Student: The target is a C-type lectin domain-containing protein from Strongyloidea. Its site consists of a strand, a neighbouring helix and nearby loops, and the design is a 75-residue minibinder.

Target sequence: MNRLQGNWSNSDGSTATFTAWAPGQPSASATCAVASAPDGTWNSTSCSIAYPFVCAIPQSAHPAVTCPTCPTPTCPPPPREPGHCQSEWAYLASTDSCYRRFLWADFDNAEEICVSNNGHLTSIHSTEENTFVNEIAESGNDYGDGSDLTWIGLTQANYPNSKDWTWTDGTVFDYKNWGPSQPDNYKGIEHCVQLHSDYMGKDPSKDSSYRHWNDMPCTTNMRAFVCKKPALH

Starting binder: QNDSDIKVYVEEKGNWAIIEVLVEENGKKYWQPMYLPKDNKEYIERLAKDISKLKNISYEEAYKNIEKLAKEIFK

Predicted structure:
Amino acid sequence: MNRLQGNWSNSDGSTATFTAWAPGQPSASATCAVASAPDGTWNSTSCSIAYPFVCAIPQSAHPAVTCPTCPTPTCPPPPREPGHCQSEWAYLASTDSCYRRFLWADFDNAEEICVSNNGHLTSIHSTEENTFVNEIAESGNDYGDGSDLTWIGLTQANYPNSKDWTWTDGTVFDYKNWGPSQPDNYKGIEHCVQLHSDYMGKDPSKDSSYRHWNDMPCTTNMRAFVCKKPALH
Amino acid sequence: QNDSDIKVYVEEKGNWAIIEVLVEENGKKYWQPMYLPKDNKEYIERLAKDISKLKNISYEEAYKNIEKLAKEIFK
């Protein structure tokens, strides 16, 4: 991309009213200009050197679009590099996040462990994320009781002053996947949330709680918990 | 006597650690992180049952290995 300025002129003969010279440019002896793609600054150069070029077609010789509400289109930002995760963490592209299963903690210790790994107990914002977290967490065994399942990061942090459910990672509570008749606050003490990561028997369709949520006492020593953190770039 | 299969990541507070145990499940080897509290017999018993199953060793061997490891980490 080449532009001219001052006694420099554009190749169509017009006077350059805009310049973007890099520090120390232009050189007194050079008669052509090139633009640096990363930052758009100009350097003078020999006109005999071959560079990539851009042709301007005067389509907008529409000069000054007179519509004040239509800004000129901007180039989209370059594509981000794909996200990735450190060893033993699983990547989900739709959330651009990393997930890992840990075993045996109550809710508060589980959250503390996730925070020590630069994350939180996982939030869940879609059926896709719920299925992904479930696949990471499940043991493949019949569960014996409610402690054989999985913590997720949903809690009533300000109970009883508020009955609101909130994610420990601070993300919006915009997706619900409660199991049948849940949450039930059994005995008034269930203010944390488990994922039913395993099912009973041979047919998962016969366990209506499978892959759904249930409230549980936060002090339960839960077999599994899943940490979530932003992916690396 | 099998410590090479365990990595230790000690939390700075000294009240618990994450250990990573090399396990095999469905023919696939991977490192499974597990919570290890400083002083909680119930957790250690549940942890030993899981390790016994995942590493295909006796419960007694798993318990002994974890108890020894806990003493080394939290001394």

Tutor: The structures and all changes in binding are computed, not measured. At the start, the binder's third strand pairs with the target strand running from Arg100 to Trp104. Its second strand reaches the target helix, and its first helix lies against target Trp104.

Student: Binder Gln32 hydrogen-bonds to the backbone and side chain of target Arg101 and rests against Leu103. Suppose someone swaps in Q32S. Would that be an upgrade for binding?

Tutor: No, a predicted downgrade, and the starting design remains the incumbent, the best so far. The variant cannot be placed reliably on the target. Serine is probably too short to reach glutamine's partners.

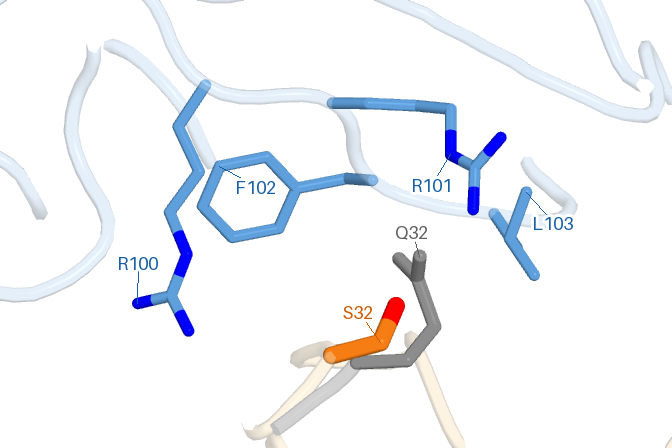
Q32S is laid onto the earlier pose beside target Arg100, Arg101, Phe102 and Leu103, with the old side chain gray, the new one orange and the target's residues blue. Only one of the repeated predictions is pictured each time, with dashes for its possible hydrogen bonds; the discussion ignores those that don't recur across predictions.

Student: Ala70, in the binder's second helix, has no lasting contact with the target. Explain what A70Y does to binding.

Tutor: It greatly enhances predicted binding, and the variant becomes the incumbent. Tyr70 makes no lasting contact either. Elsewhere, binder Trp31 gains packing and a backbone hydrogen bond with target Glu88, but hydrogen bonds from binder Tyr30 and Tyr43 to target Arg101 and Asp106 disappear, and binder Glu11 nears the like charge of target Glu112. These mixed changes do not clearly explain the gain.

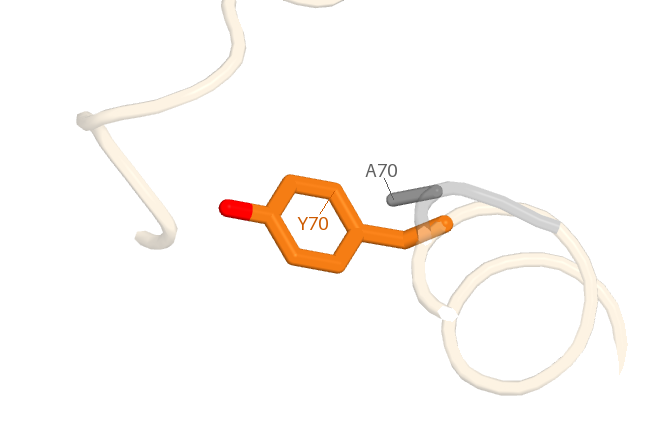
A70Y is shown with no target residue near enough to draw.

Student: Binder Tyr43 and Arg46 lean on target Trp104, and Tyr43 also packs against and hydrogen-bonds to Asn221. Asn40, in a binder loop, has no regular partner. Up, down or flat: how does N40K/Y43N/R46K affect binding?

Tutor: Up, by a large predicted margin, so all three mutations carry forward. Lys40 forms a salt bridge with target Asp106, Asn43 hydrogen-bonds to target Asn221 and the Trp104 backbone, and Lys46 keeps the packing against Trp104. The new polar pairings plausibly help, though this step isolates none of them.

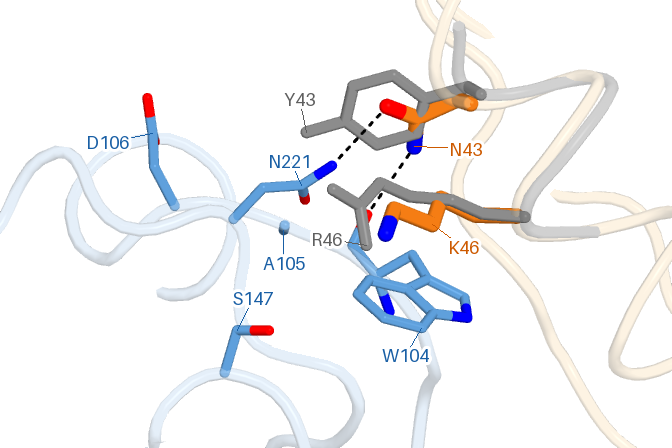
Y43N and R46K are shown with target Trp104, Ala105, Asp106, Ser147 and Asn221.

Student: Lys46 and Leu47, in the binder's first helix, both lie against target Trp104. Briefly: K46R/L47G and binding?

Tutor: Essentially no predicted effect, so the incumbent stays. Arg46 packs against target Trp104, makes a backbone hydrogen bond with it and also bonds to Ser147. Gly47 only grazes Trp104, while binder Asp50 gains packing against target Arg223. The added contacts may offset the loss of leucine.

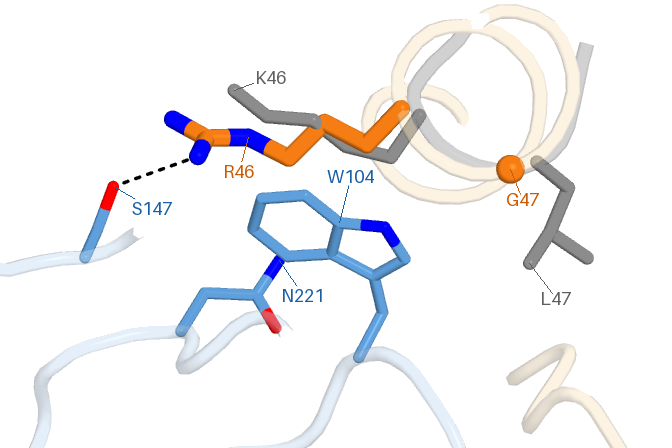
K46R/L47G is shown with target Trp104, Ser147 and Asn221.

Student: Binder Asp50 touches target Leu103, hydrogen-bonds to Trp104 and forms a salt bridge with Arg223. Binder Lys29 and Asn56 make no persistent contact. Would K29S/D50I/N56G be an upgrade?

Tutor: No, a large predicted downgrade, and it is set aside. Ile50 packs against target Trp104 and Arg223, while Ser29 and Gly56 stay out of contact. Binder Lys46 gains salt bridges with target Asp145 and Asp148, but binder Trp31, Lys40 and Asn43 lose polar contacts. Isoleucine's side chain cannot hydrogen-bond to Trp104, which may matter, although the other mutations could contribute.

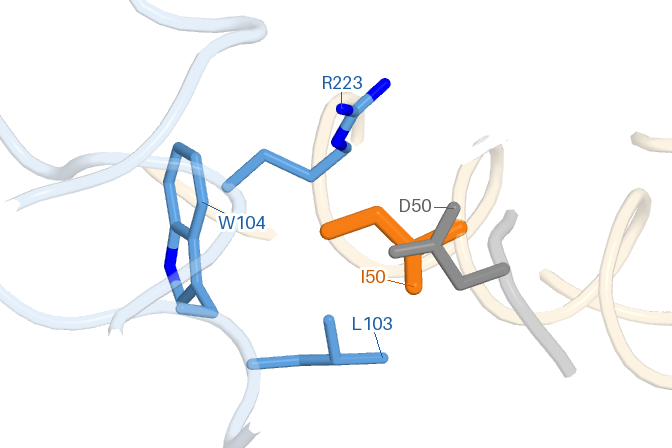
D50I is shown with target Leu103, Trp104 and Arg223.

Student: The incumbent keeps Asp50 and those contacts, then, and its Gln1 has no steady partner. Explain what Q1M/D50S does to binding.

Tutor: It enhances computed binding, giving a new incumbent. Ser50 keeps the hydrogen bond to target Trp104 without the salt bridge or the Leu103 contact, and binder Lys46 gains a backbone hydrogen bond with Trp104. Met1 does not engage the target. Alongside the isoleucine variant, this suggests that a small hydrogen-bonding group matters more than charge at position 50, though neither change comes alone.

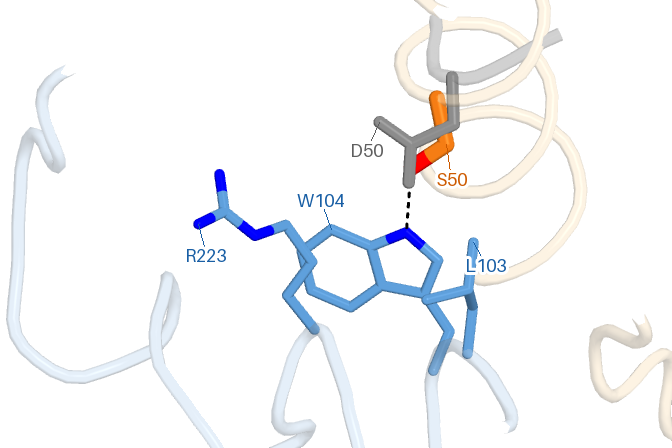
D50S is shown with target Leu103, Trp104 and Arg223.

Student: Binder Pro33 nestles against target Arg100 and Phe102 and pairs backbone to backbone with Leu103. Binder Leu47 rests on target Trp104. Up, down or flat for P33F/L47F?

Tutor: Down, steeply, in the prediction, so the incumbent holds. No trustworthy arrangement of the complex emerges. The bulky rings may crowd the interface, but this step cannot separate their effects.

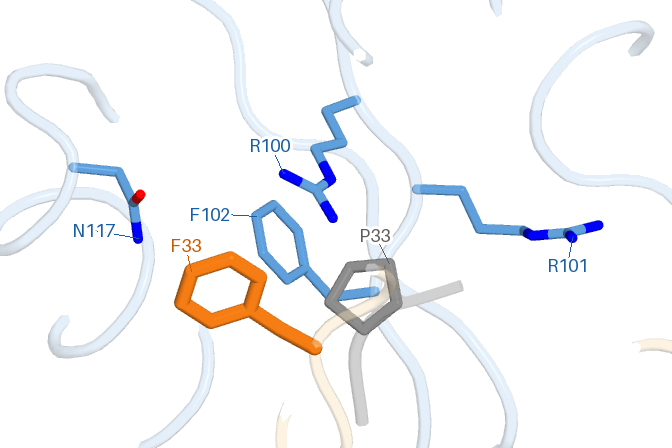
P33F is shown with target Arg100, Arg101, Phe102 and Asn117.

Student: Take that same proline against target Arg100 and Phe102, changed by itself. Briefly: P33I and binding?

Tutor: It severely impairs predicted binding and is not kept. The binder's placement is again uncertain. Since isoleucine is hydrophobic and usually comfortable in strands, proline's compact ring or constrained backbone is probably what suits this spot.

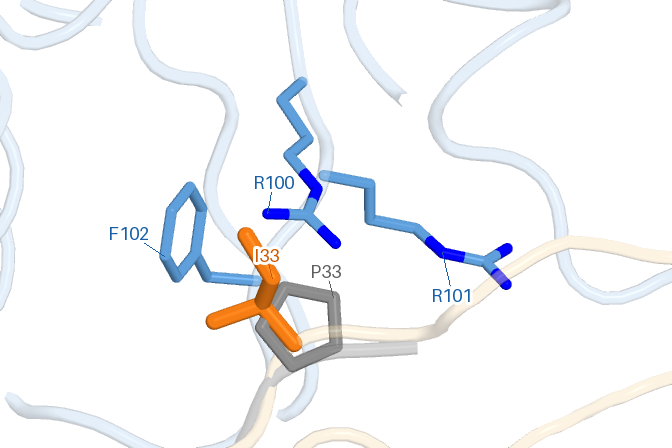
P33I is laid onto the earlier pose beside target Arg100, Arg101 and Phe102.

Student: Binder Lys46 has packing and a backbone hydrogen bond with target Trp104. Suppose someone swaps in K46V. Is that an upgrade?

Tutor: No, a large modelled downgrade, so lysine stays. Val46 still touches Trp104 but lacks the hydrogen bond. Binder Tyr35 loses its backbone pairing with target Leu103 and its packing against Trp104, meeting Phe102 and Asn117 instead, and binder Ile18 leaves target Ile113. Long, flexible lysine and arginine seem to fit here, whereas short, branched valine may unsettle the helix and shift the interface.

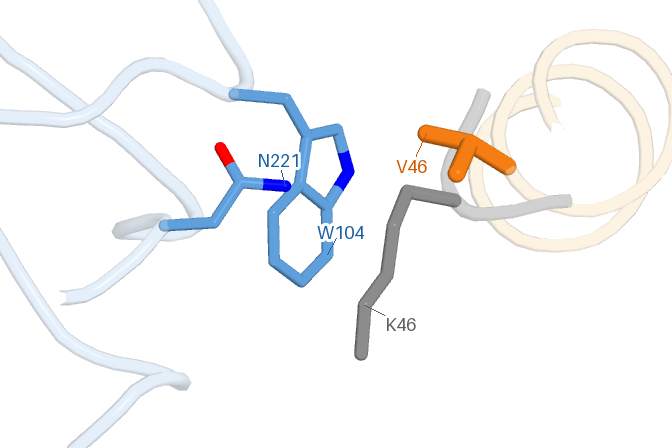
K46V is shown with target Trp104 and Asn221.

Student: Binder Trp16 hydrogen-bonds to Glu112 and covers Ile113 on the target helix, while binder Gln32 and Pro33 hold the target strand from Arg100 to Leu103. Explain what W16Y/Q32D/P33Y does to binding.

Tutor: It impairs predicted binding heavily, and the incumbent stands. There is no dependable model of the new contacts. The result agrees with the single mutations at binder positions 32 and 33, so it says little about Tyr16 itself.

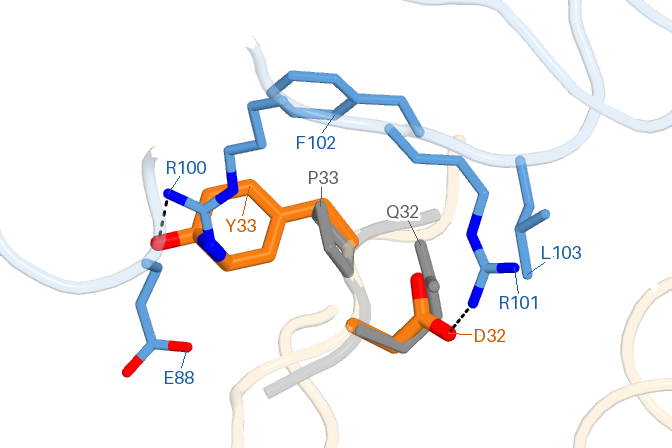
P33Y and Q32D are shown with target Glu88, Arg100, Arg101, Phe102 and Leu103.

Student: Ile18, on the binder's second strand, sits against target Ile113, and Leu54, in its first helix, just brushes target Leu103. Up, down or flat for I18K/L54D?

Tutor: Down, with a large computed loss, and neither mutation is kept. The variant has no clear position on the target. Both mutations replace a hydrophobic group with a charge, which could be costly to bury at the interface or within the binder's own fold.

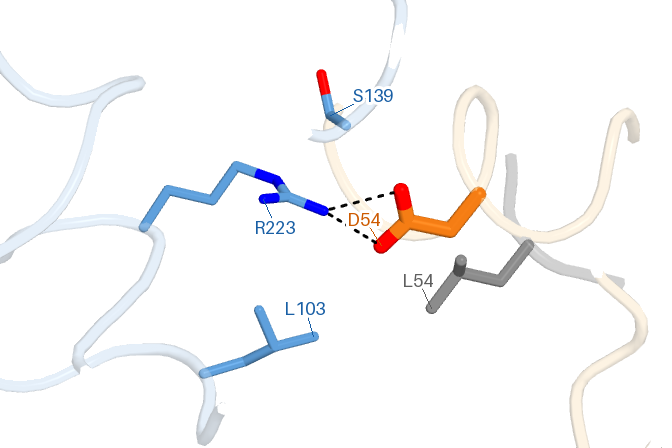
L54D is shown with target Leu103, Ser139 and Arg223.

Student: Along the binder's first helix, Glu42 hydrogen-bonds to target Asn221, Leu47 meets Trp104 and Leu54 skims Leu103. Briefly: E42N/L47Q/L54P and binding?

Tutor: It impairs predicted binding, leaving the incumbent in place. Asn42 and Pro54 have no stable target contacts, while Gln47 still lies against Trp104. Binder Met34 and Lys46 gain contacts with target Trp104 and Ser147 respectively, but binder Asn43 loses its bond to the Trp104 backbone. Lost hydrogen bonds and a proline within a helix are both plausible causes.

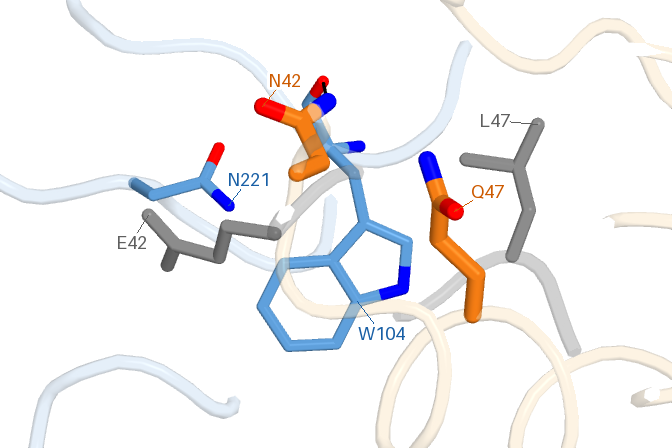
L47Q and E42N are shown with target Trp104 and Asn221.

Student: Met34, on the binder's third strand, packs against target Leu103. Would swapping in M34T be an upgrade?

Tutor: No, a major predicted downgrade, so methionine stays. Thr34 still touches Leu103, but binder Glu42 and Asn43 lose their hydrogen bonds to target Asn221 and the Trp104 backbone respectively. Methionine's longer side chain may fill space that helps position the binder's helix.

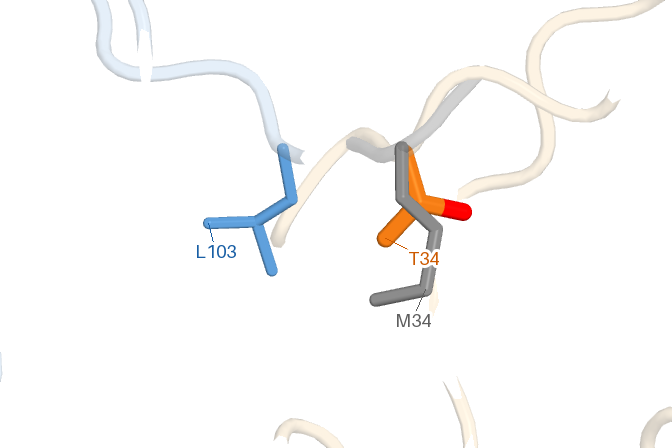
M34T is shown with target Leu103.

Student: Binder Trp31 makes backbone hydrogen bonds with target Glu88 and Arg100 and also lies against Glu88. Explain what W31D does to binding.

Tutor: It sharply impairs modelled binding and is dropped. Asp31 keeps the backbone bond with Arg100, but loses the packing and bond with Glu88 and places a negative charge near it. Repulsion and the missing ring probably both count.

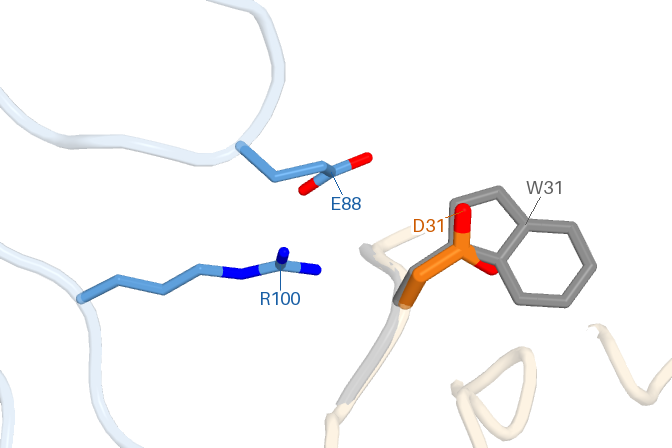
W31D is shown with target Glu88 and Arg100.

Student: Binder Gln32 bonds to the backbone and side chain of target Arg101 and touches Leu103, while binder Leu47 rests on target Trp104. Up, down or flat for Q32E/L47F?

Tutor: Down, by a wide predicted margin, so the incumbent remains. Glu32 forms a salt bridge with Arg101 and still touches Leu103, but loses the bond to the Arg101 backbone. Phe47 makes only glancing contact with Leu103 and Trp104, and binder Lys46 loses its backbone bond with Trp104. Glutamate lacks glutamine's hydrogen-bond donor, which may matter, although a poorly fitting phenylalanine could also be responsible.

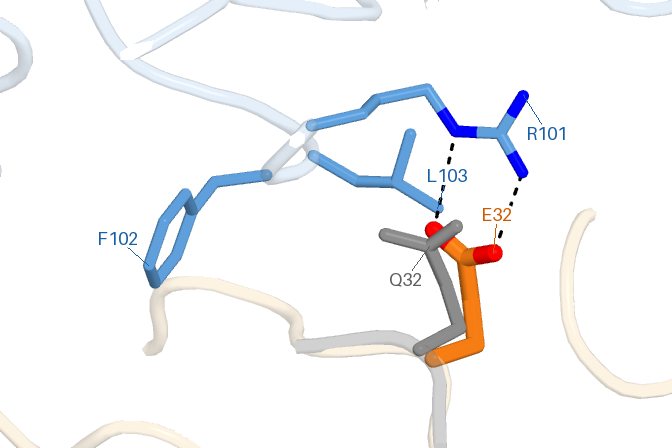
Q32E is shown with target Arg101, Phe102 and Leu103.

Student: Which design ranks best overall?

Tutor: The one carrying Q1M/N40K/Y43N/R46K/D50S/A70Y. It is predicted to bind far better than the start, and its interface is modelled with confidence.

Its sequence is: MNDSDIKVYVEEKGNWAIIEVLVEENGKKYWQPMYLPKDKKENIEKLAKSISKLKNISYEEAYKNIEKLYKEIFK

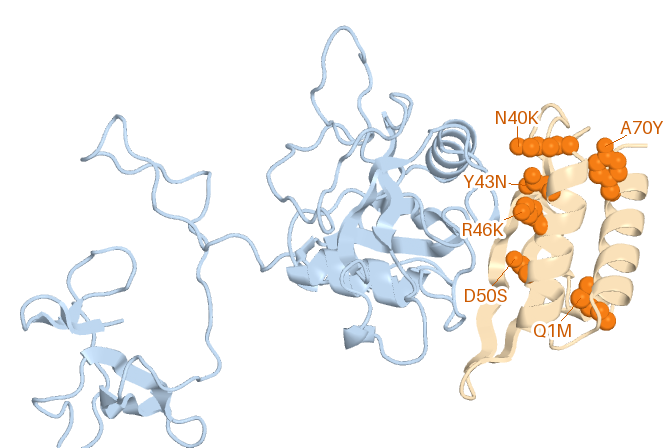
The whole final complex is shown with the target pale blue, the binder pale orange and the side chains that differ from the start as orange spheres.

Student: What does this target want from a binder?

Tutor: The predictions favor a binder strand paired with target Arg100 to Trp104. That strand offers Trp31's large ring to target Glu88, Gln32's amide to Arg101, compact Pro33 to Arg100 and Phe102, and long, hydrophobic Met34 to Leu103. Binder Tyr35, Trp16 and Ile18 cover target Ile113, and binder Glu20 pairs with target Arg100, though none of these is varied alone.

Around target Trp104, they favor hydrogen-bonding Asn43 and Ser50 and a long side chain at position 46 of the binder. Binder Lys40 arrives in a favorable group, but its salt bridge is absent from the final model, and Tyr70 helps without lasting target contact.

They disfavor replacing binder Pro33, shortening Gln32, putting short, branched residues at 34 or 46, and placing an acid beside target Glu88. Less certainly, because the mutations come in groups, they also disfavor isoleucine at binder position 50, phenylalanine at 47, charges at 18 and 54, and proline in the first helix.